Nanobody design against an ArnR1-like winged helix-turn-helix protein

The target was an ArnR1-like winged helix-turn-helix domain-containing protein, possibly a single domain of it.

Target sequence: MALSKTQTKRLGGILTLMFGDDIPSDLLTTLITDGYIKVNGQKYDLTEKGLDEKNRLCTLAGLNIMYSSEKKETLK

Starting nanobody, numbered sequentially along the chain: QVQLQESGGGLVQAGGSLRLSCAVSGSSVSPDYMGWYRQAPGKQREFVASIPFGIFIFYRDSVKGRFTISRDNAKNTVYLQMNSLKPEDTAVYYCNAKIAIDLGRGNILGYWGQGTQVTVSS

Co-folded model of the target and the binder:
Amino acid sequence: MALSKTQTKRLGGILTLMFGDDIPSDLLTTLITDGYIKVNGQKYDLTEKGLDEKNRLCTLAGLNIMYSSEKKETLK
Amino acid sequence: QVQLQESGGGLVQAGGSLRLSCAVSGSSVSPDYMGWYRQAPGKQREFVASIPFGIFIFYRDSVKGRFTISRDNAKNTVYLQMNSLKPEDTAVYYCNAKIAIDLGRGNILGYWGQGTQVTVSS
């Protein structure tokens, strides 16, 4: 099952914010308003809803997004 | 050491095109995140385009439809094709790469290039 354009922007936006990088301001506002992201000082944190949505959308898209620490330990 | 090498900047007339390149060296694994930022004199650095995980693509609204970000994994290089350039696009363009050590805990290694000047004359 392929993600919709809205789901793709949502997932990509959440993941980009987890990297600590910028996303378009209208997307950021939407993620905050919809309850996926919350402001924590000058940073953004994933809410429980945001974490659940990230996991759900990764599963729907068939994405296996591994953390670099895990990959570095297993790379040859 | 991960290093980023930018190229392709220059002077171009309004309406023209440029293609920026950012080659990543010093890593056996491609970075998880690649993006372009720009900074004009007296302004803060601003987001232009990104290609998280090689499959998501975001653009700043003012460049959408004119700029295209792409990635060549075999060359470990990200590109920014800039069409229909405007004087407002004049800036130093910076390449950014990130490797997530532990993304859930926010442990990320980030790298910046030295920048390449793009000047668009009217």
């Amino acid at each position: 099952m392929a993600l919709s354009k809205t789901q793709t922007k949502r997932l990509g936006g959440i993941l980009t914010l987890m990297f600590g990088d910028d996303i378009p301001s209208d997307l950021l506002t939407t993620l905050i308003t919809d309850g996926y992201i919350k402001v924590n000082g000058q940073k953004y944190d994933l809410t429980e809803k945001g974490l659940d949505e990230k996991n759900r959308l990764c599963t729907l898209a068939g994405l296996n997004i591994m953390y670099s620490s895990e990959k570095k330990e297993t790379l040859k | 050491q991960v290093q980023l090498q930018e190229s392709g900047g220059g002077l171009v007339q309004a309406g023209g095109s440029l293609r920026l390149s950012c080659a990543v060296s010093g890593s056996s694994v491609s970075p998880d995140y690649m993006g372009w930022y720009r900074q004009a004199p007296g302004k803060q650095r601003e987001f232009v385009a990104s290609i998280p995980f090689g499959i998501f693509i975001f653009y700043r609204d003012s460049v959408k439809g004119r700029f295209t970000i792409s990635r060549d994994n075999a060359k470990n290089t990200v590109y920014l094709q800039m069409n229909s350039l405007k004087p407002e696009d004049t800036a130093v363009y910076y390449c950014n790469a990130k490797i997530a050590i532990d993304l859930g805990r926010g442990n990320i290694l980030g790298y910046w290039g030295q920048g390449t000047q793009v000047t668009v004359s009217s």

All structures here were computed, so every effect on binding is a prediction rather than a measurement.

The first trial, K98F in CDR3, came out behind the starting design in the prediction. Neither version settled into a reliable position on the target, so no contacts could explain why an aromatic ring fared worse than a positively charged lysine. The starting design remained the incumbent, the best design so far and the base for the next swap.

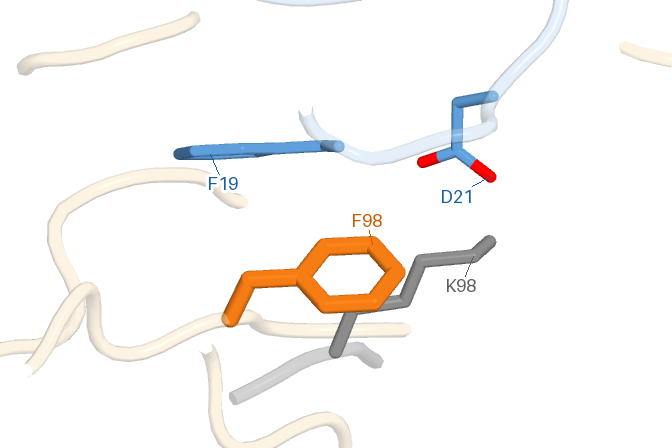
K98F near target Phe19 and Asp21, with the old side chain gray, the new one orange and target residues blue. Only one of the repeated predictions is pictured each time, with dashes for its possible hydrogen bonds; a bond that most other predictions lack is treated as absent in the text.

With G104E, also in CDR3, predicted binding was improved. The nanobody now had a credible pose, in which Glu104 lay against the target's Met18 and Leu51 and formed a salt bridge with its Lys54. Glycine has no side chain to offer, and the new charge pair plausibly helped anchor the loop. This variant became the incumbent.

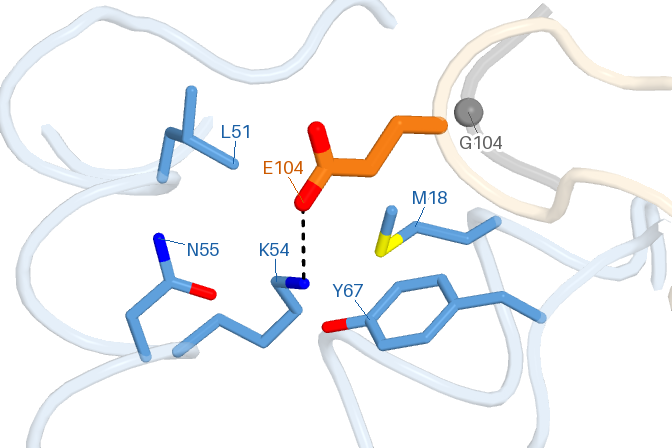
G104E with target Met18, Leu51 and Lys54.

F56V, in CDR2, was expected to reduce affinity. The binder's Phe56 had covered Thr8, Leu11, Gly12 and Leu15 on a target helix, along with Leu63 in a loop. Valine kept Thr8 and Gly12 and picked up Lys9, but reached none of the three leucines. The binder's Ile55 and Phe58 gained contacts with target Leu11 and Gly13, respectively, which apparently did not make up for the lost ring. Phe56 stayed.

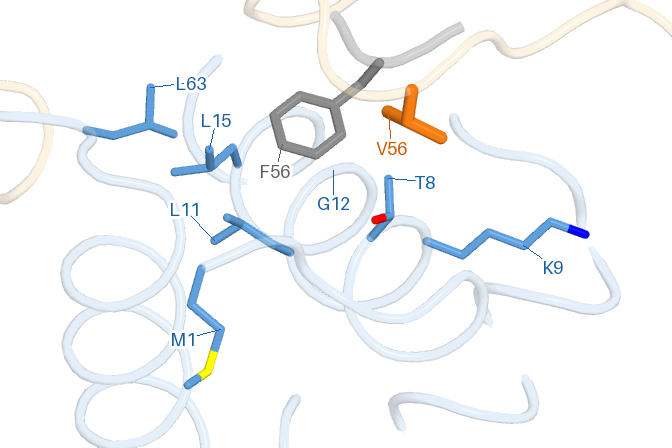
F56V with target Thr8, Lys9, Leu11, Gly12, Leu15 and Leu63.

The modelled interface deteriorated sharply with L103P, which was rejected. Leu103 in CDR3 had rested on the target's Met18 and Phe19, whereas the proline variant had no dependable pose. Proline shortens the hydrophobic reach and constrains the backbone, and either effect could have unsettled the loop.

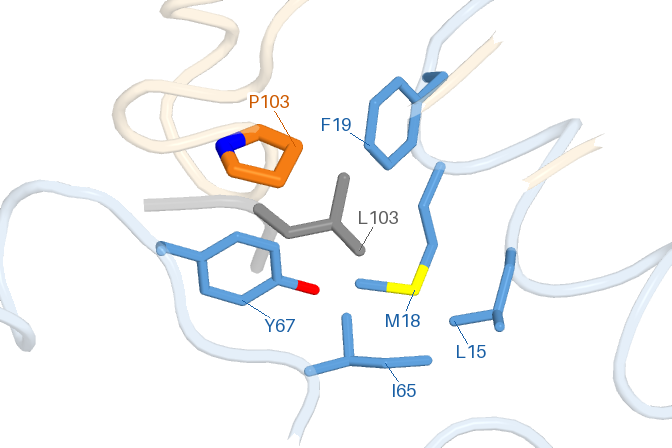
L103P with target Met18, Phe19 and Ile65.

F56M came out behind in the prediction and was dropped. Methionine held on to the target's Thr8, Leu11 and Gly12 but, like valine, missed Leu15 and Leu63. In CDR3, Leu103 gained target Ile65, while Ala100 lost a backbone hydrogen bond to target Lys71 and Glu104 left target Met18. Greasiness alone seemed insufficient at position 56, where a broad ring spanned more of the patch.

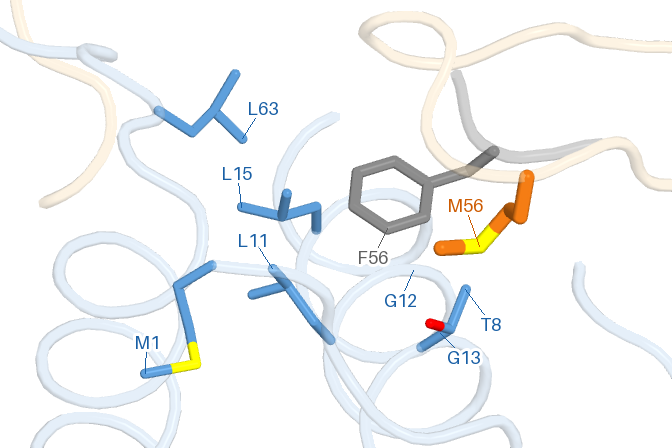
F56M with target Thr8, Leu11, Gly12, Leu15 and Leu63.

Predicted binding was essentially unchanged by I101L in CDR3. Both residues touched the target's Ser68 and made a backbone-to-backbone hydrogen bond with it, an interaction that needs no particular side chain. Leucine also reached target Lys71 and Lys72, while the binder's Glu104 lost target Met18. With no net benefit, the incumbent kept Ile101.

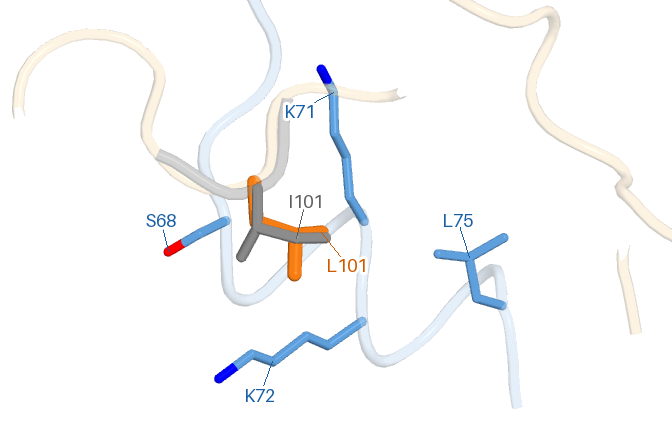
I101L with target Ser68, Lys71 and Lys72.

F58Y, in CDR2, reduced predicted binding. Tyrosine preserved the phenylalanine's packing against target Gly12, Pro24 and Leu27, and added hydrogen bonds to the backbone of target Gly12 and Gly13. The contacts therefore did not explain the loss. One possibility is that taking the hydroxyl out of water cost more than those bonds returned. Phe58 was retained.

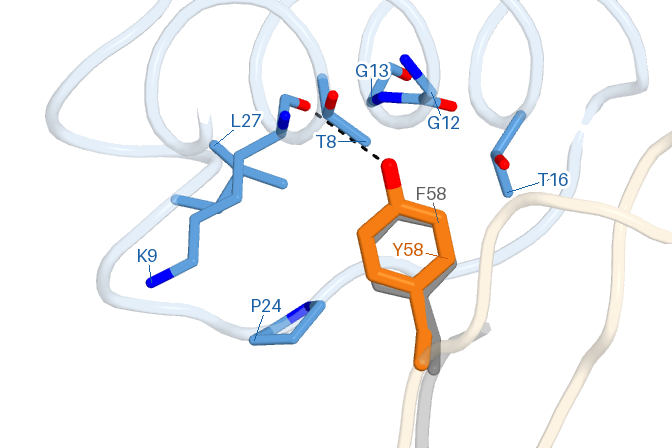
F58Y with target Gly12, Gly13, Pro24 and Leu27.

The paired CDR3 swaps R105I/I108V were expected to lower affinity, and the pair was set aside. Position 105 made no lasting contact as either arginine or isoleucine, and position 108 touched the target's Phe19 before and after. Elsewhere, the binder's Tyr33 lost its hydrogen bond to target Asp21, and its Glu104 lost target Met18. The effect may have been indirect, and this trial could not assign it to either swap.

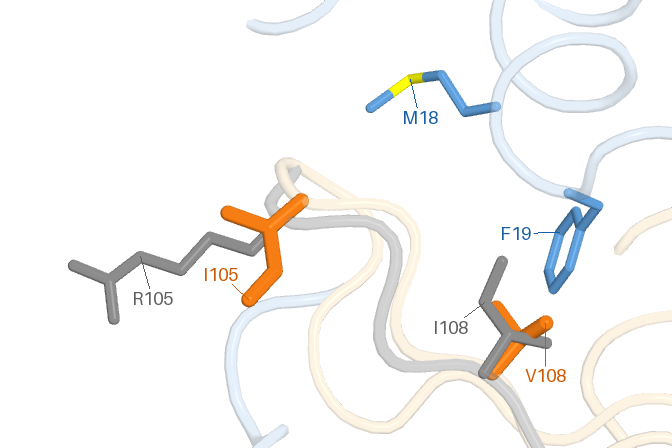
R105I/I108V with target Met18 and Phe19.

With E104Q the modelled interface deteriorated. Glutamate had packed against target Met18 and Leu51 and paired with target Lys54, but the glutamine variant could not be placed with confidence. Because glutamine is nearly the same size and lacks the charge, the comparison suggested that the salt bridge was what made Glu104 useful. The glutamate stayed.

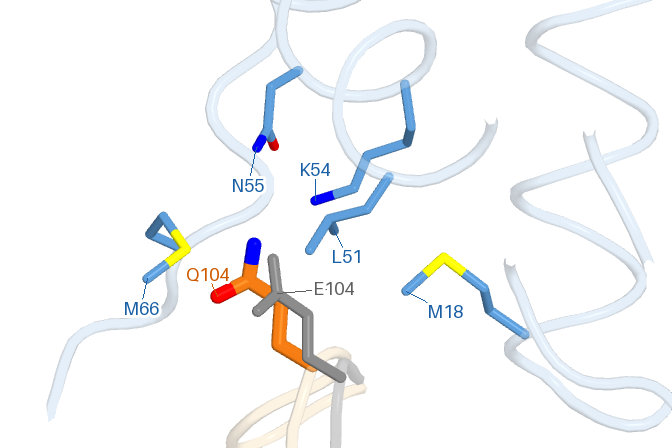
E104Q with target Met18, Leu51 and Lys54.

F53Y/F56L, both in CDR2, came out behind the incumbent in the prediction. Phe53 had sat among the target's Leu15, Phe19, Leu63 and Ile65, sharing the two leucines with Phe56. After the swaps there was no reliable pose. A hydroxyl in this oily patch or the missing ring at 56 could have been responsible, and neither swap was carried forward.

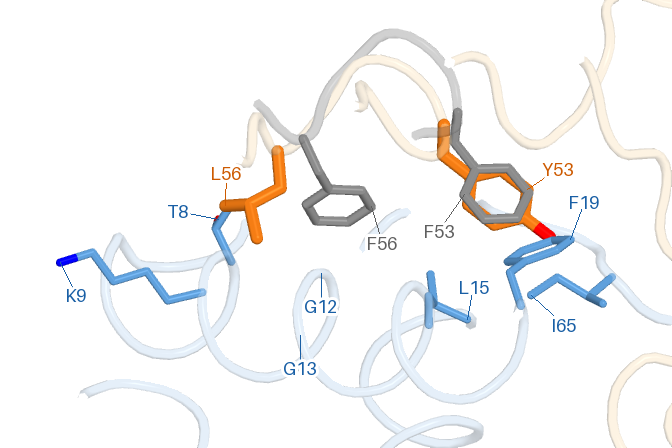
F53Y/F56L with target Gly12, Leu15, Phe19 and Ile65.

Predicted binding was also reduced by F53V. Of the phenylalanine's four partners on the target, valine kept only Ile65. The binder's Ile55 gained target Leu63, but its Phe56 lost target Leu15 and its Glu104 lost target Met18. The large ring appeared both to fill this patch and to support the packing around it, so Phe53 remained.

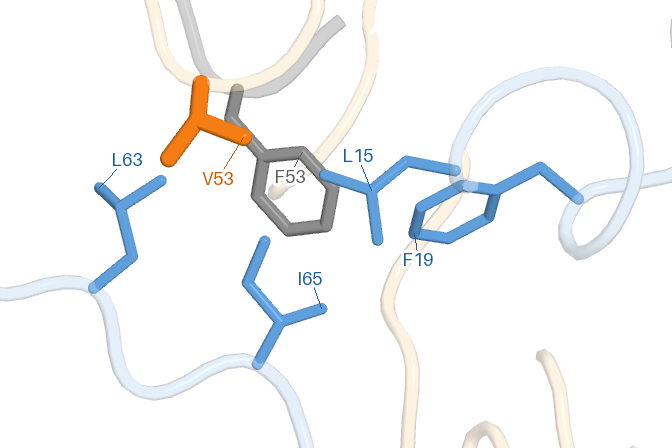
F53V with target Leu15, Phe19, Leu63 and Ile65.

L103R was expected to reduce affinity and was discarded. Leucine's packing against target Met18 and Phe19 gave way to a model with no trustworthy pose. Arginine, unlike proline, leaves the backbone flexible, so the two results together pointed to a need for leucine's nonpolar bulk at this spot.

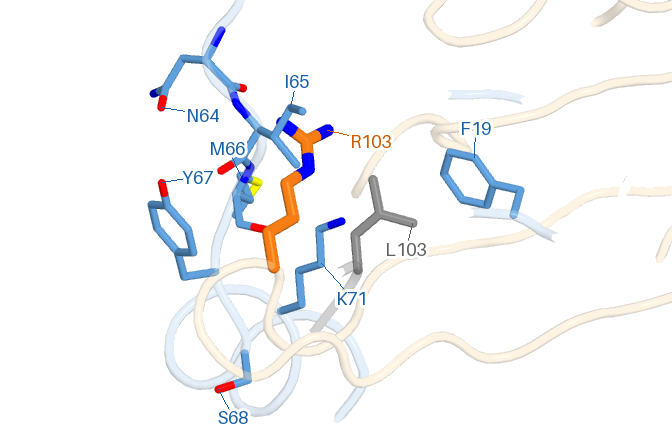
L103R laid onto the earlier design's pose, with target Phe19, Ile65 and Tyr67.

The modelled interface deteriorated with V29S/F53I, and the incumbent stood. Val29 in CDR1 had touched the target's Thr74, and Phe53 had occupied the patch around target Leu15 and Phe19. The variant had no convincing pose. Losing the ring at 53 would fit the valine result, although the serine may have contributed too.

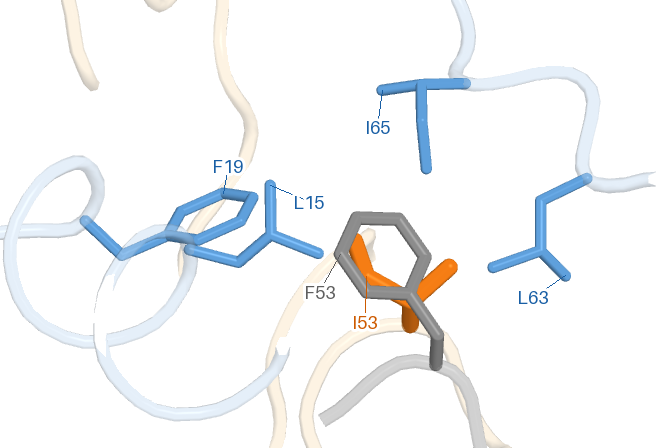
F53I, from the V29S/F53I pair, with target Leu15, Phe19, Leu63 and Ile65.

Y33K/P52I came out ahead in the prediction and became the new incumbent. In CDR1, Tyr33 had touched target Phe19 and hydrogen-bonded to target Asp21; lysine kept the Phe19 contact and formed a salt bridge with the aspartate. In CDR2, Pro52 had only grazed target Thr16, whereas isoleucine packed against both Thr16 and Phe19. Charge pairing and fuller packing were each plausible gains, but their shares could not be separated.

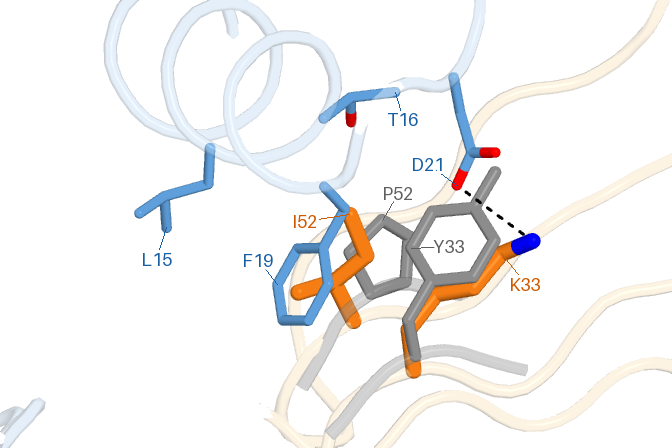
Y33K/P52I with target Thr16, Phe19 and Asp21.

K33Y/E104G, which restored two starting residues, reduced predicted binding. Tyr33 went back to a hydrogen bond with target Asp21 in place of the salt bridge. Gly104 only brushed target Met18 and gave up the glutamate's contacts with target Leu51 and Lys54, while the binder's Ile55 gained target Leu63. Removing two charge pairs was the likely cost, though the trial did not weigh them individually. Lys33 and Glu104 were kept.

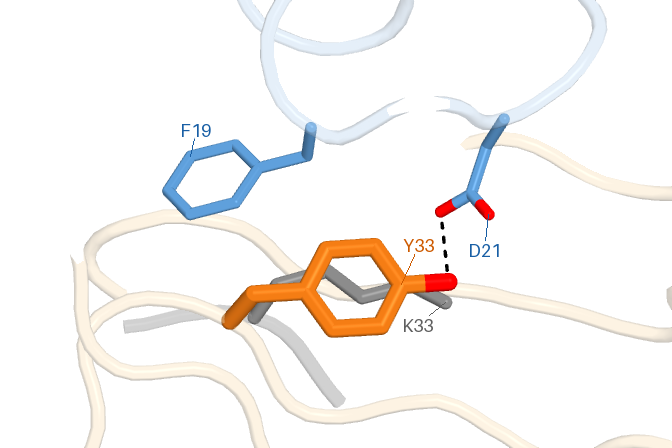
K33Y, from the K33Y/E104G pair, with target Phe19 and Asp21.

On its own, I108V was expected to enhance affinity, and it was carried forward. The contacts offered no clear reason. Valine touched the target's Phe19 just as isoleucine had, and the only new feature was framework Asp61 coming close to target Asp26, a like-charge pairing that would normally be unfavorable. The result cast suspicion on R105I in the earlier pair, although the incumbent had changed since then.

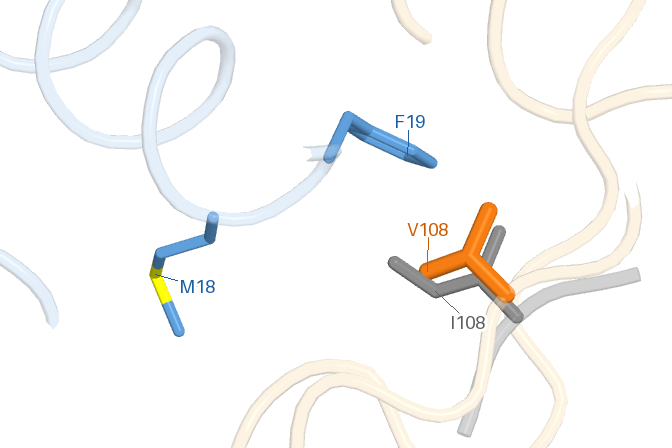
I108V with target Met18 and Phe19.

I52M/I101Y left predicted binding about the same. Met52 kept the isoleucine's contacts with target Leu15 and Phe19 but traded Thr16 for Gly12. Ile101 had by now been touching only target Lys72; tyrosine added Lys71 and a backbone hydrogen bond with Ser68. The binder's Val29, Asp102 and Leu109 gained target Lys71, Tyr67 and Leu75, respectively, while its Glu104 lost target Met18. The extra contacts brought no net advantage, and the pair was not adopted.

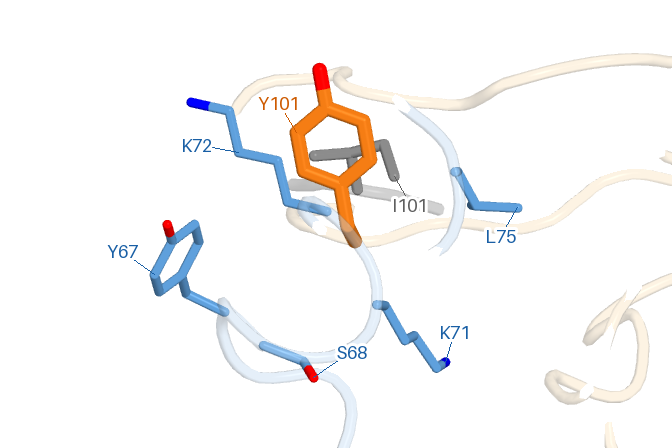
I101Y, from the I52M/I101Y pair, with target Ser68, Lys71 and Lys72.

G54D, in CDR2, came out level with the incumbent in the prediction and was not kept. Neither residue made steady contact with the target, which probably explains why the added charge was tolerated. Elsewhere, the binder's Val29 and Ile55 gained target Lys71 and Leu63, its Ala100 gained a backbone hydrogen bond to target Lys72, and its Lys98 lost packing against target Asp21.

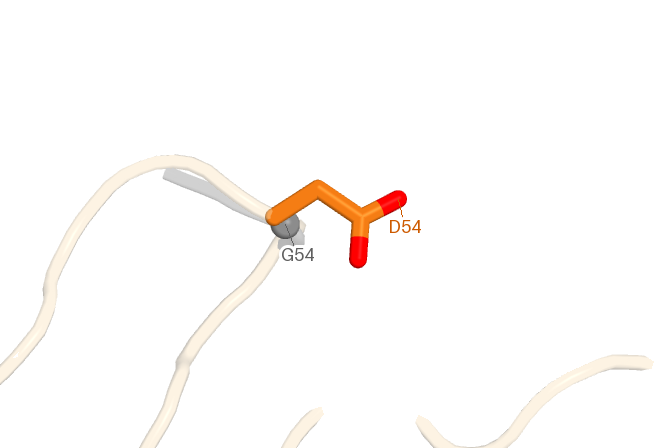
G54D, with no target residue close enough to be drawn.

With I101V, predicted binding was again unchanged. Valine lay against the target's Lys72 as isoleucine had, so the extra carbon seemed to matter little, in keeping with the tolerance this position had shown before. Ile101 stayed.

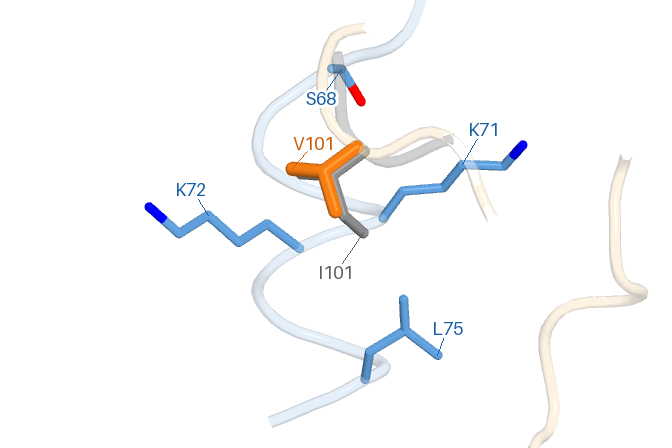
I101V with target Ser68, Lys71, Lys72 and Leu75.

The best design overall carried Y33K/P52I/G104E/I108V. It came out far ahead of the start in the prediction, with a confidently modelled interface.

Final nanobody: QVQLQESGGGLVQAGGSLRLSCAVSGSSVSPDKMGWYRQAPGKQREFVASIIFGIFIFYRDSVKGRFTISRDNAKNTVYLQMNSLKPEDTAVYYCNAKIAIDLERGNVLGYWGQGTQVTVSS

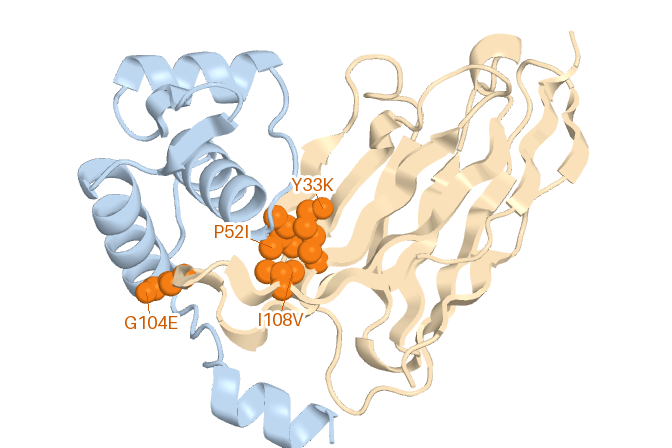
The whole final complex, with the target pale blue, the binder pale orange and side chains that differ from the start as orange spheres.

The predictions favored a binder that covered the target's helical face from Thr8 to Phe19, together with nearby Leu63 and Ile65. Target Phe19 was the hub, touched by residues from all three CDRs. In CDR2, the preferred side chains were phenylalanines: Phe53 among target Leu15, Phe19, Leu63 and Ile65, Phe56 across target Thr8, Leu11, Gly12, Leu15 and Leu63, and Phe58 against target Gly12, Pro24 and Leu27. The binder's Ile52 and Leu103 added aliphatic packing around target Phe19. Valine was favored over isoleucine at binder position 108, for reasons that remained unclear.

Around this hydrophobic center, the models favored complementary charges. The binder needed an acidic side chain at 104 to meet target Lys54, while its Lys33 and Lys98 both formed salt bridges with target Asp21 in the final model, although Lys33 was never tested alone. Binder positions 54 and 101 tolerated the swaps tried without benefiting from them.

The predictions argued against non-aromatic replacements at binder positions 53 and 56, a hydroxyl on the ring at 58, proline or arginine at 103, phenylalanine at 98 and loss of the charge at 104. They also gave no reason to favor a swap merely because it added contacts or hydrogen bonds.